Student: The target is a DUF2383 domain-containing protein from Sphingobacterium: MENNINNPEIINDIIKINNDRIEGYKKAIELAHNHGLHELEPDFRKYVDQSQSFIADLTPYMELEGKEPTDGTMLSGKLFRAWMGIKVNVTGNDKKSLLESCEKGEDAFKATYKKVLEENTDELTPNVKNVLTMQLNKQLEAHDNIKMLRDNASL

The starting minibinder is: LAEQLAEAERQMADLLAEIRRHVAEVQAAPGMSEEERAEARARQERMAVEMDALLDLVNYLKYEYRMQENRENHGGRHGRHGRQ

Computed backbone of the complex, before any changes:
């Protein structure tokens, strides 16, 4: 029997993860500006826009269930952003430190999307799984770019 | 898993508070010797490694906790699970 109904809790958790990513890159833009790392700001803005687009793609599926997408973020995300702000000042290379934090955030995003797609196959429709797969592929490009920038900053 | 996640988040918050206090102490002592500055940097680096390790643990536990909550089909918890 094919599953034709999404579990809105899973979709809403994915929206919350995108809210955390948006706030993470907004913080990264602030830190890049304050530390004179302006060359990073266009990429960070692109990734804010990317997660906003991901949420927009998922919002109709929440509305079909009579629910609104969350605008909330996680405590762990708030703690992460607080650490990001401190880390750039207490380590010896602020560009590398900022990019390490971004890469760690992208790792967690990637891991969560992969796990959701692998282990919740009965709780999401094929259309939503396709949307999430396409979003993950786009995020993998962002993840690779951040990793490359971090590795170059380590030199 | 919920208890482990909450404990890890509390440890992360406690370490953040410790790091903030240390940074403030260093800023309040601008006449530090080079040796004292080197010791402060070394301490900051050790705390940064510890914080990054706690963040990795929290990220792992968030995922495990959310999966447990979804399998129970009750409660509908969302606060501490999910993503960064």
């Amino acid at each position: 029997m094919e599953n034709n109904i999404n579990n809105p809790e899973i979709i809403n958790d994915i929206i919350k993860i995108n809210n955390d990513r948006i706030e993470g890159y907004k913080k990264a833009i602030e830190l890049a500006h304050n530390h004179g790392l302006h060359e990073l700001e266009p990429d960070f803005r692109k990734y804010v826009d990317q997660s906003q687009s991901f949420i927009a793609d998922l919002t109709p599926y929440m509305e079909l269930e009579g629910k609104e997408p969350t605008d909330g973020t996680m405590l762990s995300g708030k703690l992460f952003r607080a650490w990001m702000g401190i880390k750039v000042n207490v380590t010896g290379n602020d560009k590398k430190s900022l990019l390490e934090s971004c890469e760690k955030g992208e790792d967690a995003f990637k891991a969560t999307y992969k796990k959701v797609l692998e282990e919740n196959t009965d709780e999401l429709t094929p259309n939503v799984k396709n949307v999430l797969t396409m979003q993950l592929n786009k995020q993998l490009e962002a993840h690779d770019n951040i990793k490359m920038l971090r590795d170059n900053a380590s030199l | 898993l919920a208890e482990q996640l909450a404990e890890a988040e509390r440890q992360m918050a406690d370490l953040l508070a410790e790091i903030r206090r240390h940074v403030a102490e260093v800023q309040a002592a601008p006449g530090m010797s080079e040796e004292e500055r080197a010791e402060a940097r070394a301490r900051q680096e050790r705390m940064a490694v510890e914080m990054d390790a706690l963040l990795d643990l929290v990220n792992y536990l968030k995922y495990e906790y959310r999966m447990q909550e979804n399998r129970e089909n009750h409660g509908g918890r969302h606060g501490r699970h999910g993503r960064q």

How does it sit?

Tutor: All structures and changes in binding here come from computation, not measurement. Two binder helices lie against a mostly helical site. The binder's Leu16, Ile19, Ala48 and Met51 gather around target Trp83, while its Asp52 and Asp56 form salt bridges with target Lys87 and Lys104.

Student: How does the candidate G76R+Q84A fare?

Tutor: Predicted affinity is about unchanged, so the start remains the best design so far. The pose shifts, but neither loop position holds a steady contact with the target, before or after.

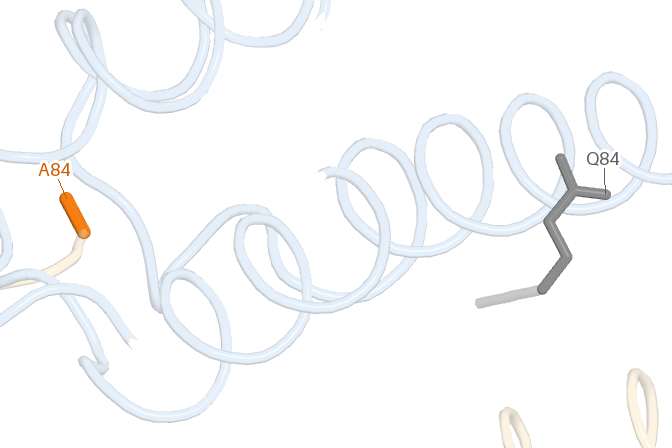
Q84A, with the old binder overlaid on the new pose, has the old side chain gray and the new orange, while target residues, blue in close-ups, are too distant to appear. In every panel, a dashed line is a polar contact in that particular model; the text follows the consensus of the predictions, so the two can differ.

Student: What about K62W, in the second helix?

Tutor: It is predicted to stabilize the complex greatly and is carried forward. Lysine touched target Met74 and hydrogen-bonded to Ser76; tryptophan lies against target Asp13, Ile17 and Met74, where its broad ring probably buries more nonpolar surface. The pose shifts too: binder Met12 and Ala13 gain contacts, while Asp52 loses its bonds to target Trp83 and Lys87.

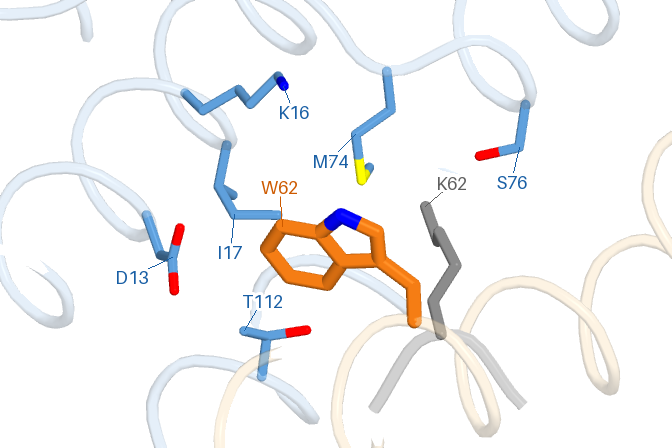
K62W is shown with target Asp13, Ile17, Met74 and Ser76.

Student: And D52E?

Tutor: It is predicted to be harmless, with no gain, so Asp52 stays. The longer acid trades packing against target Lys104 for a salt bridge with Lys87, apparently an even exchange.

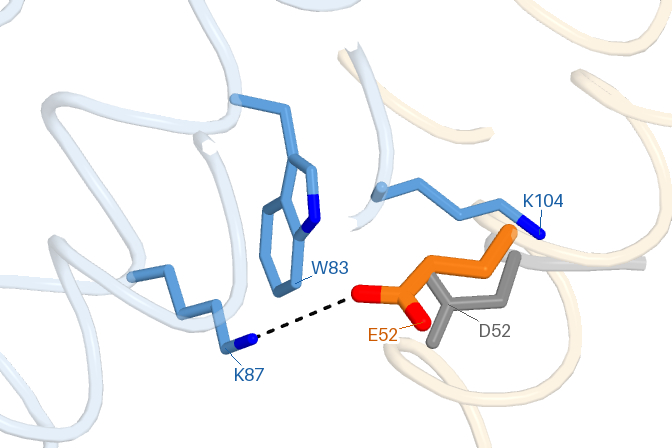
D52E is shown with target Trp83, Lys87 and Lys104.

Student: What does E9K+N73D do?

Tutor: Predicted affinity decreases sharply, and the pair is dropped. Binder position 9 touches target Leu75 either way, while position 73 loses a faint contact with target Glu9. Binder Met12 and Ala13 lose packing, although Asp52 regains its bonds. The altered charges may disturb how the first helix sits, but neither substitution can be blamed alone.

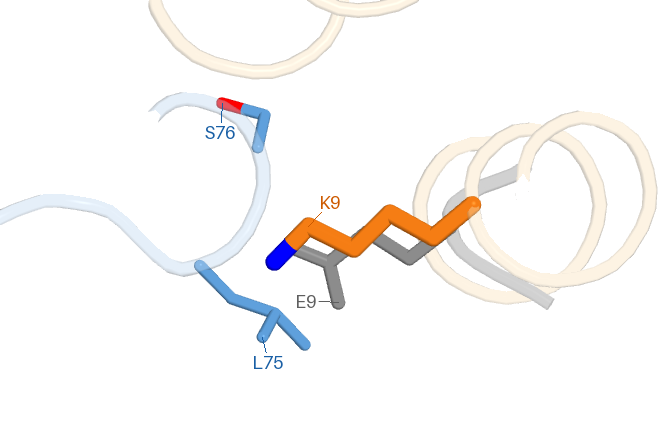
E9K appears beside target Leu75 and Ser76.

Student: How about Y60L?

Tutor: It ties in silico and is not kept. Both side chains only graze target Lys115, so the ring probably contributes little.

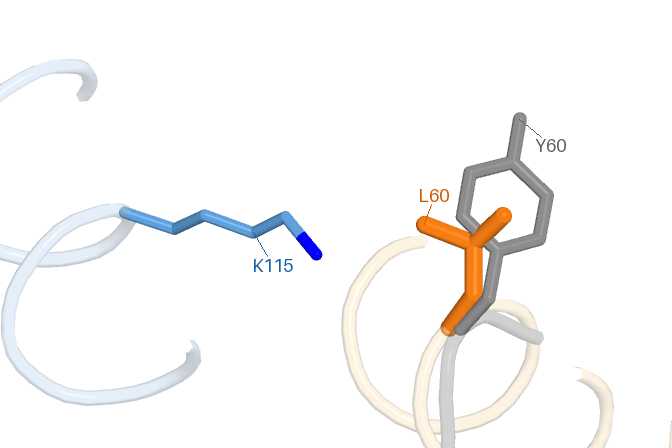
Y60L appears beside target Lys115.

Student: And D52Y?

Tutor: Predicted affinity holds level, and Asp52 stays. Tyrosine keeps the contact with target Lys104 and adds Phe80, suggesting there is room for a ring but little reward.

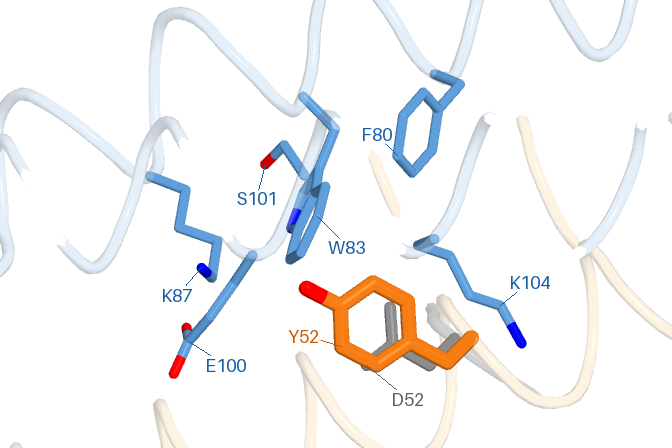
D52Y is drawn with target Phe80, Trp83, Lys87 and Lys104.

Student: What happens with R66H?

Tutor: This candidate underperforms badly in silico and is set aside. Arg66, in the binder's second helix, formed salt bridges with target Glu9 and Asp13. Histidine, shorter and mostly neutral, only brushes Asp13. New contacts from binder Met67 and Arg71 apparently cannot compensate.

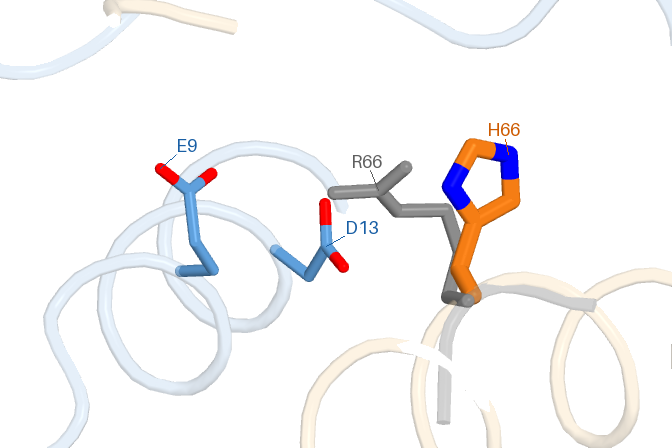
R66H is drawn with target Glu9 and Asp13.

Student: And R66K?

Tutor: It is predicted to be very harmful, so Arg66 stays. Lysine keeps the salt bridge to target Asp13 but misses Glu9. Charge alone seems insufficient; arginine's broad, forked tip may suit this acidic patch better.

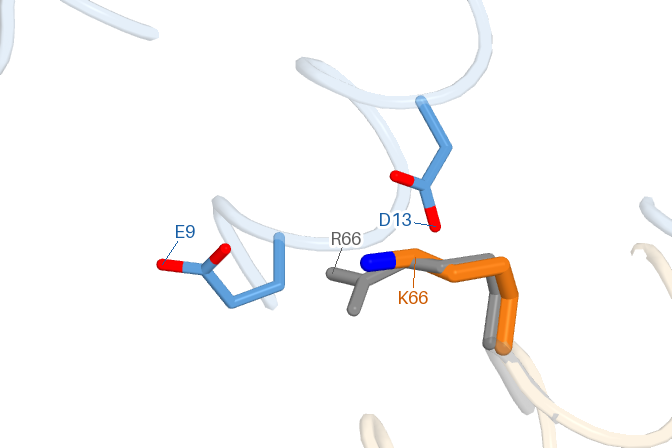
R66K is drawn with target Glu9 and Asp13.

Student: What about E9F+R66H?

Tutor: The pair is predicted to destabilize the complex severely and is discarded. Binder Glu9 touched target Leu75, and Arg66 paired with the acidic patch, but the new pose is too uncertain to describe. R66H alone was very harmful in silico, so phenylalanine's part is unknown.

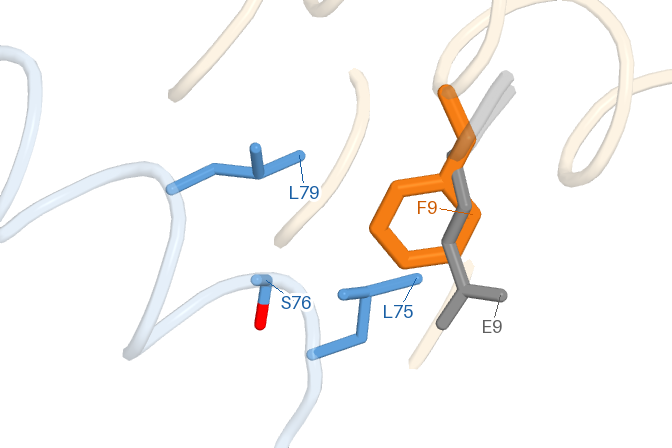
E9F is shown with target Leu75, Ser76 and Leu79.

Student: How does Q44Y do?

Tutor: Predicted affinity increases, and it joins K62W in the best design so far. Glutamine, in the second helix, scarcely reached target Val90; tyrosine rests against both Val90 and Trp83, plausibly extending the hydrophobic interface. Binder Asp52 also recovers its hydrogen bond to target Trp83, though binder Met12 and Leu16 lose some packing.

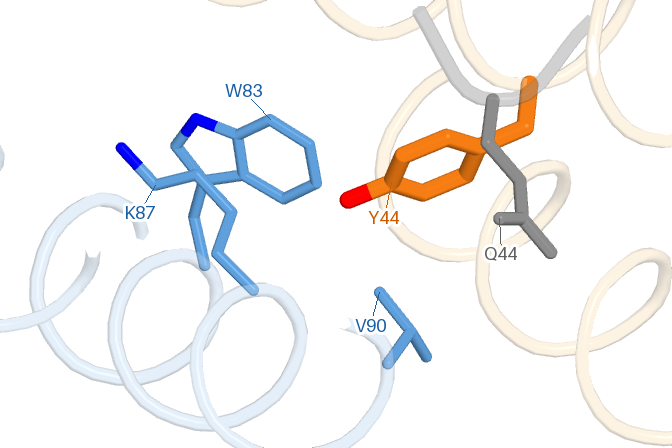
Q44Y is shown with target Trp83, Lys87 and Val90.

Student: And N70Y?

Tutor: It performs about equally in silico, so Asn70 stays. Both residues touch target Glu9 and Ile10 and hydrogen-bond to Asp13. Tyrosine adds packing against Asp13 but loses a backbone hydrogen bond to target Asn7, which may balance out.

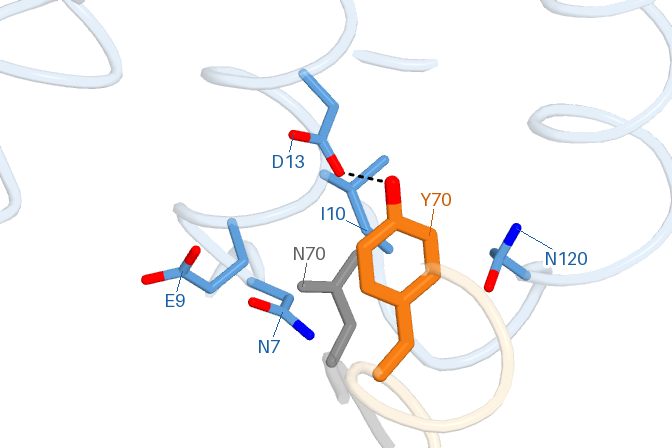
N70Y appears among target Asn7, Glu9, Ile10 and Asp13.

Student: What about R20Q, in the first helix?

Tutor: The substitution is predicted to be harmless but is not adopted. Glutamine leans on target Ile86 as arginine did, so the positive charge seems dispensable.

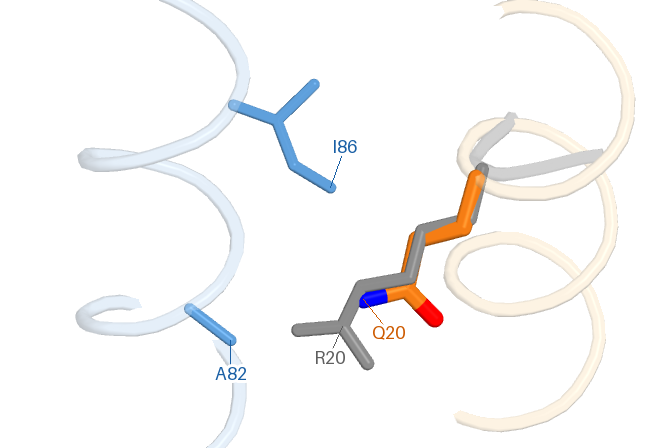
R20Q appears beside target Ala82 and Ile86.

Student: And reversing the charge with R20E?

Tutor: Predicted affinity hardly moves, and Arg20 remains. Glutamate also meets target Ile86, probably through the nonpolar stem these side chains share.

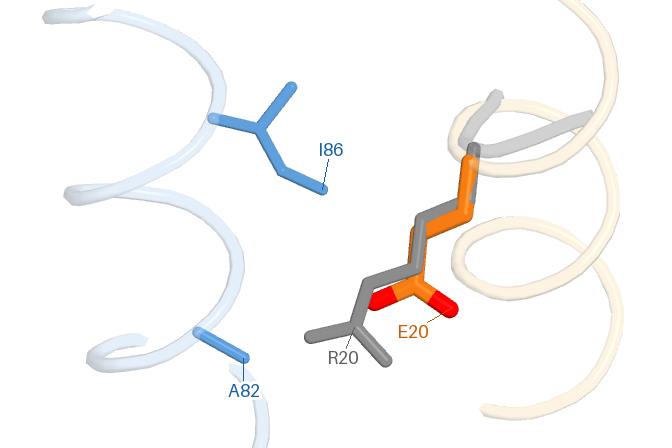
R20E appears beside target Ala82 and Ile86.

Student: What does R20M+N70L give?

Tutor: It matches the best design so far in silico without replacing it. Methionine preserves the contact with target Ile86. Leucine keeps only target Ile10, giving up Glu9 and the hydrogen bonds to Asn7 and Asp13. Those bonds may matter little, unless the substitutions offset each other.

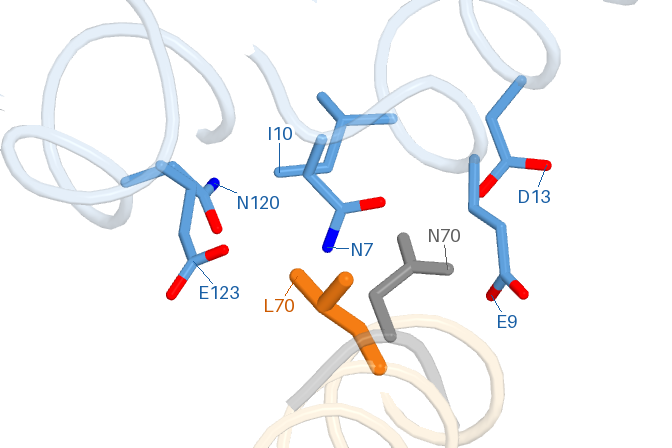
N70L is drawn with target Asn7, Glu9, Ile10 and Asp13.

Student: How about M12A+Y63L?

Tutor: This candidate outperforms in silico, and both substitutions are carried forward. Binder Met12 lay against target Ser76 and Leu79, whereas alanine just skims Leu79. Binder Tyr63 hydrogen-bonded to target Glu119 and the Lys115 backbone; leucine instead nestles against Thr112 and Lys115. Meanwhile binder Leu55 leaves target Lys104 and gains Ser76 and Leu79, and binder Asp52 regains its salt bridge to Lys87. Smaller side chains may let the helices settle better, but neither substitution can take sole credit.

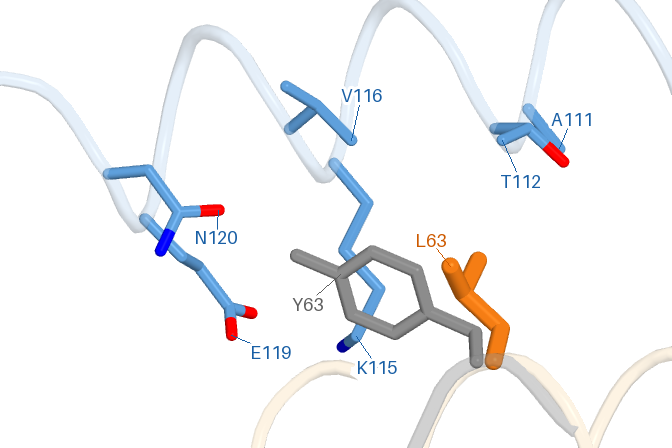
Y63L is drawn with target Thr112, Lys115, Val116 and Glu119.

Student: And Y65D+N70Y?

Tutor: The pair is predicted to be neutral and is not kept. Binder position 65 has no lasting target contact with either residue. Tyr70 keeps the hydrogen bond to target Asp13 and exchanges the one to Asn7 for packing against Glu9 and Asp13.

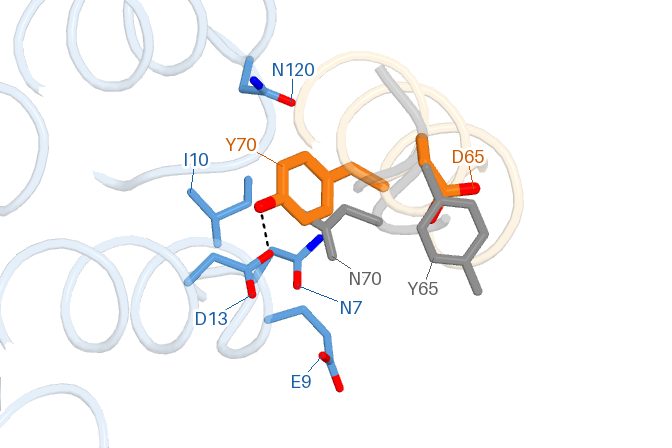
Y65D+N70Y is shown with target Asn7, Glu9, Ile10 and Asp13.

Student: What does R20E do in this background?

Tutor: Predicted affinity stays about the same, so Arg20 is retained. Arginine now only grazes target Ala82 and Ile86, while glutamate sits more fully against Ile86. Binder Asp56 loses its salt bridge and Asn70 its backbone hydrogen bond, perhaps cancelling any benefit.

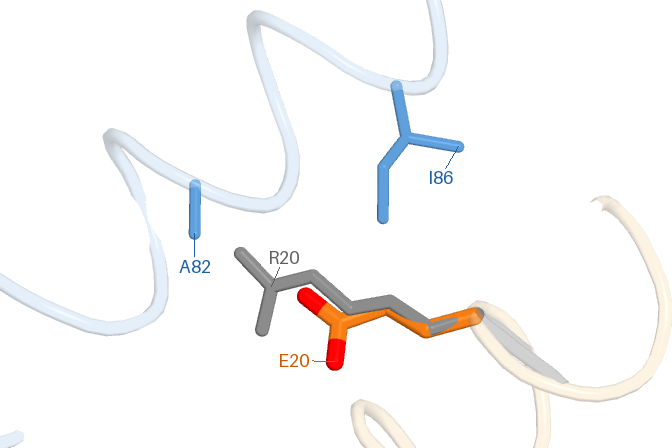
R20E is shown with target Ala82 and Ile86.

Student: Which design is best overall?

Tutor: The one carrying M12A+Q44Y+K62W+Y63L, which far outperforms the start in silico and has a confidently predicted interface: LAEQLAEAERQAADLLAEIRRHVAEVQAAPGMSEEERAEARARYERMAVEMDALLDLVNYLWLEYRMQENRENHGGRHGRHGRQ

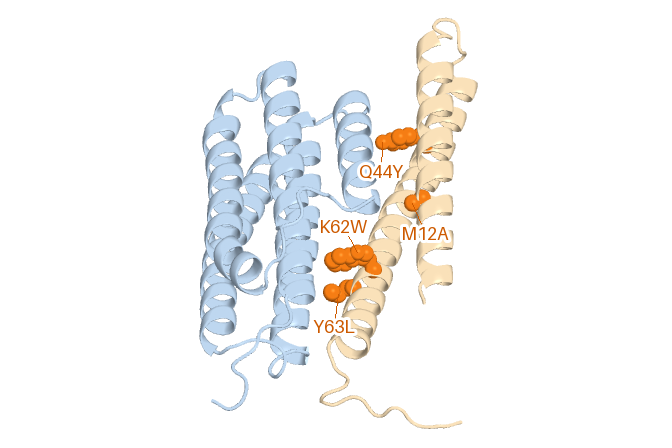
The final complex has the target pale blue, the binder pale orange, and the side chains of M12A+Q44Y+K62W+Y63L as orange spheres.

Student: So what does this target want from a binder?

Tutor: The predictions favor a nonpolar face, with binder Leu16, Ile19, Ala48, Met51 and Leu55 around target Trp83, although those positions were never varied. They favor aromatics on either side: Tyr44 against target Trp83 and Val90, and especially Trp62 against target Ile17 and Met74. Binder position 66 does best with arginine facing target Asp13, and the smaller Ala12 and Leu63 are favored together. Binder positions 20, 52, 60 and 70 tolerate the alternatives tried. The predictions argue against histidine or lysine at 66, and against the combination E9K+N73D.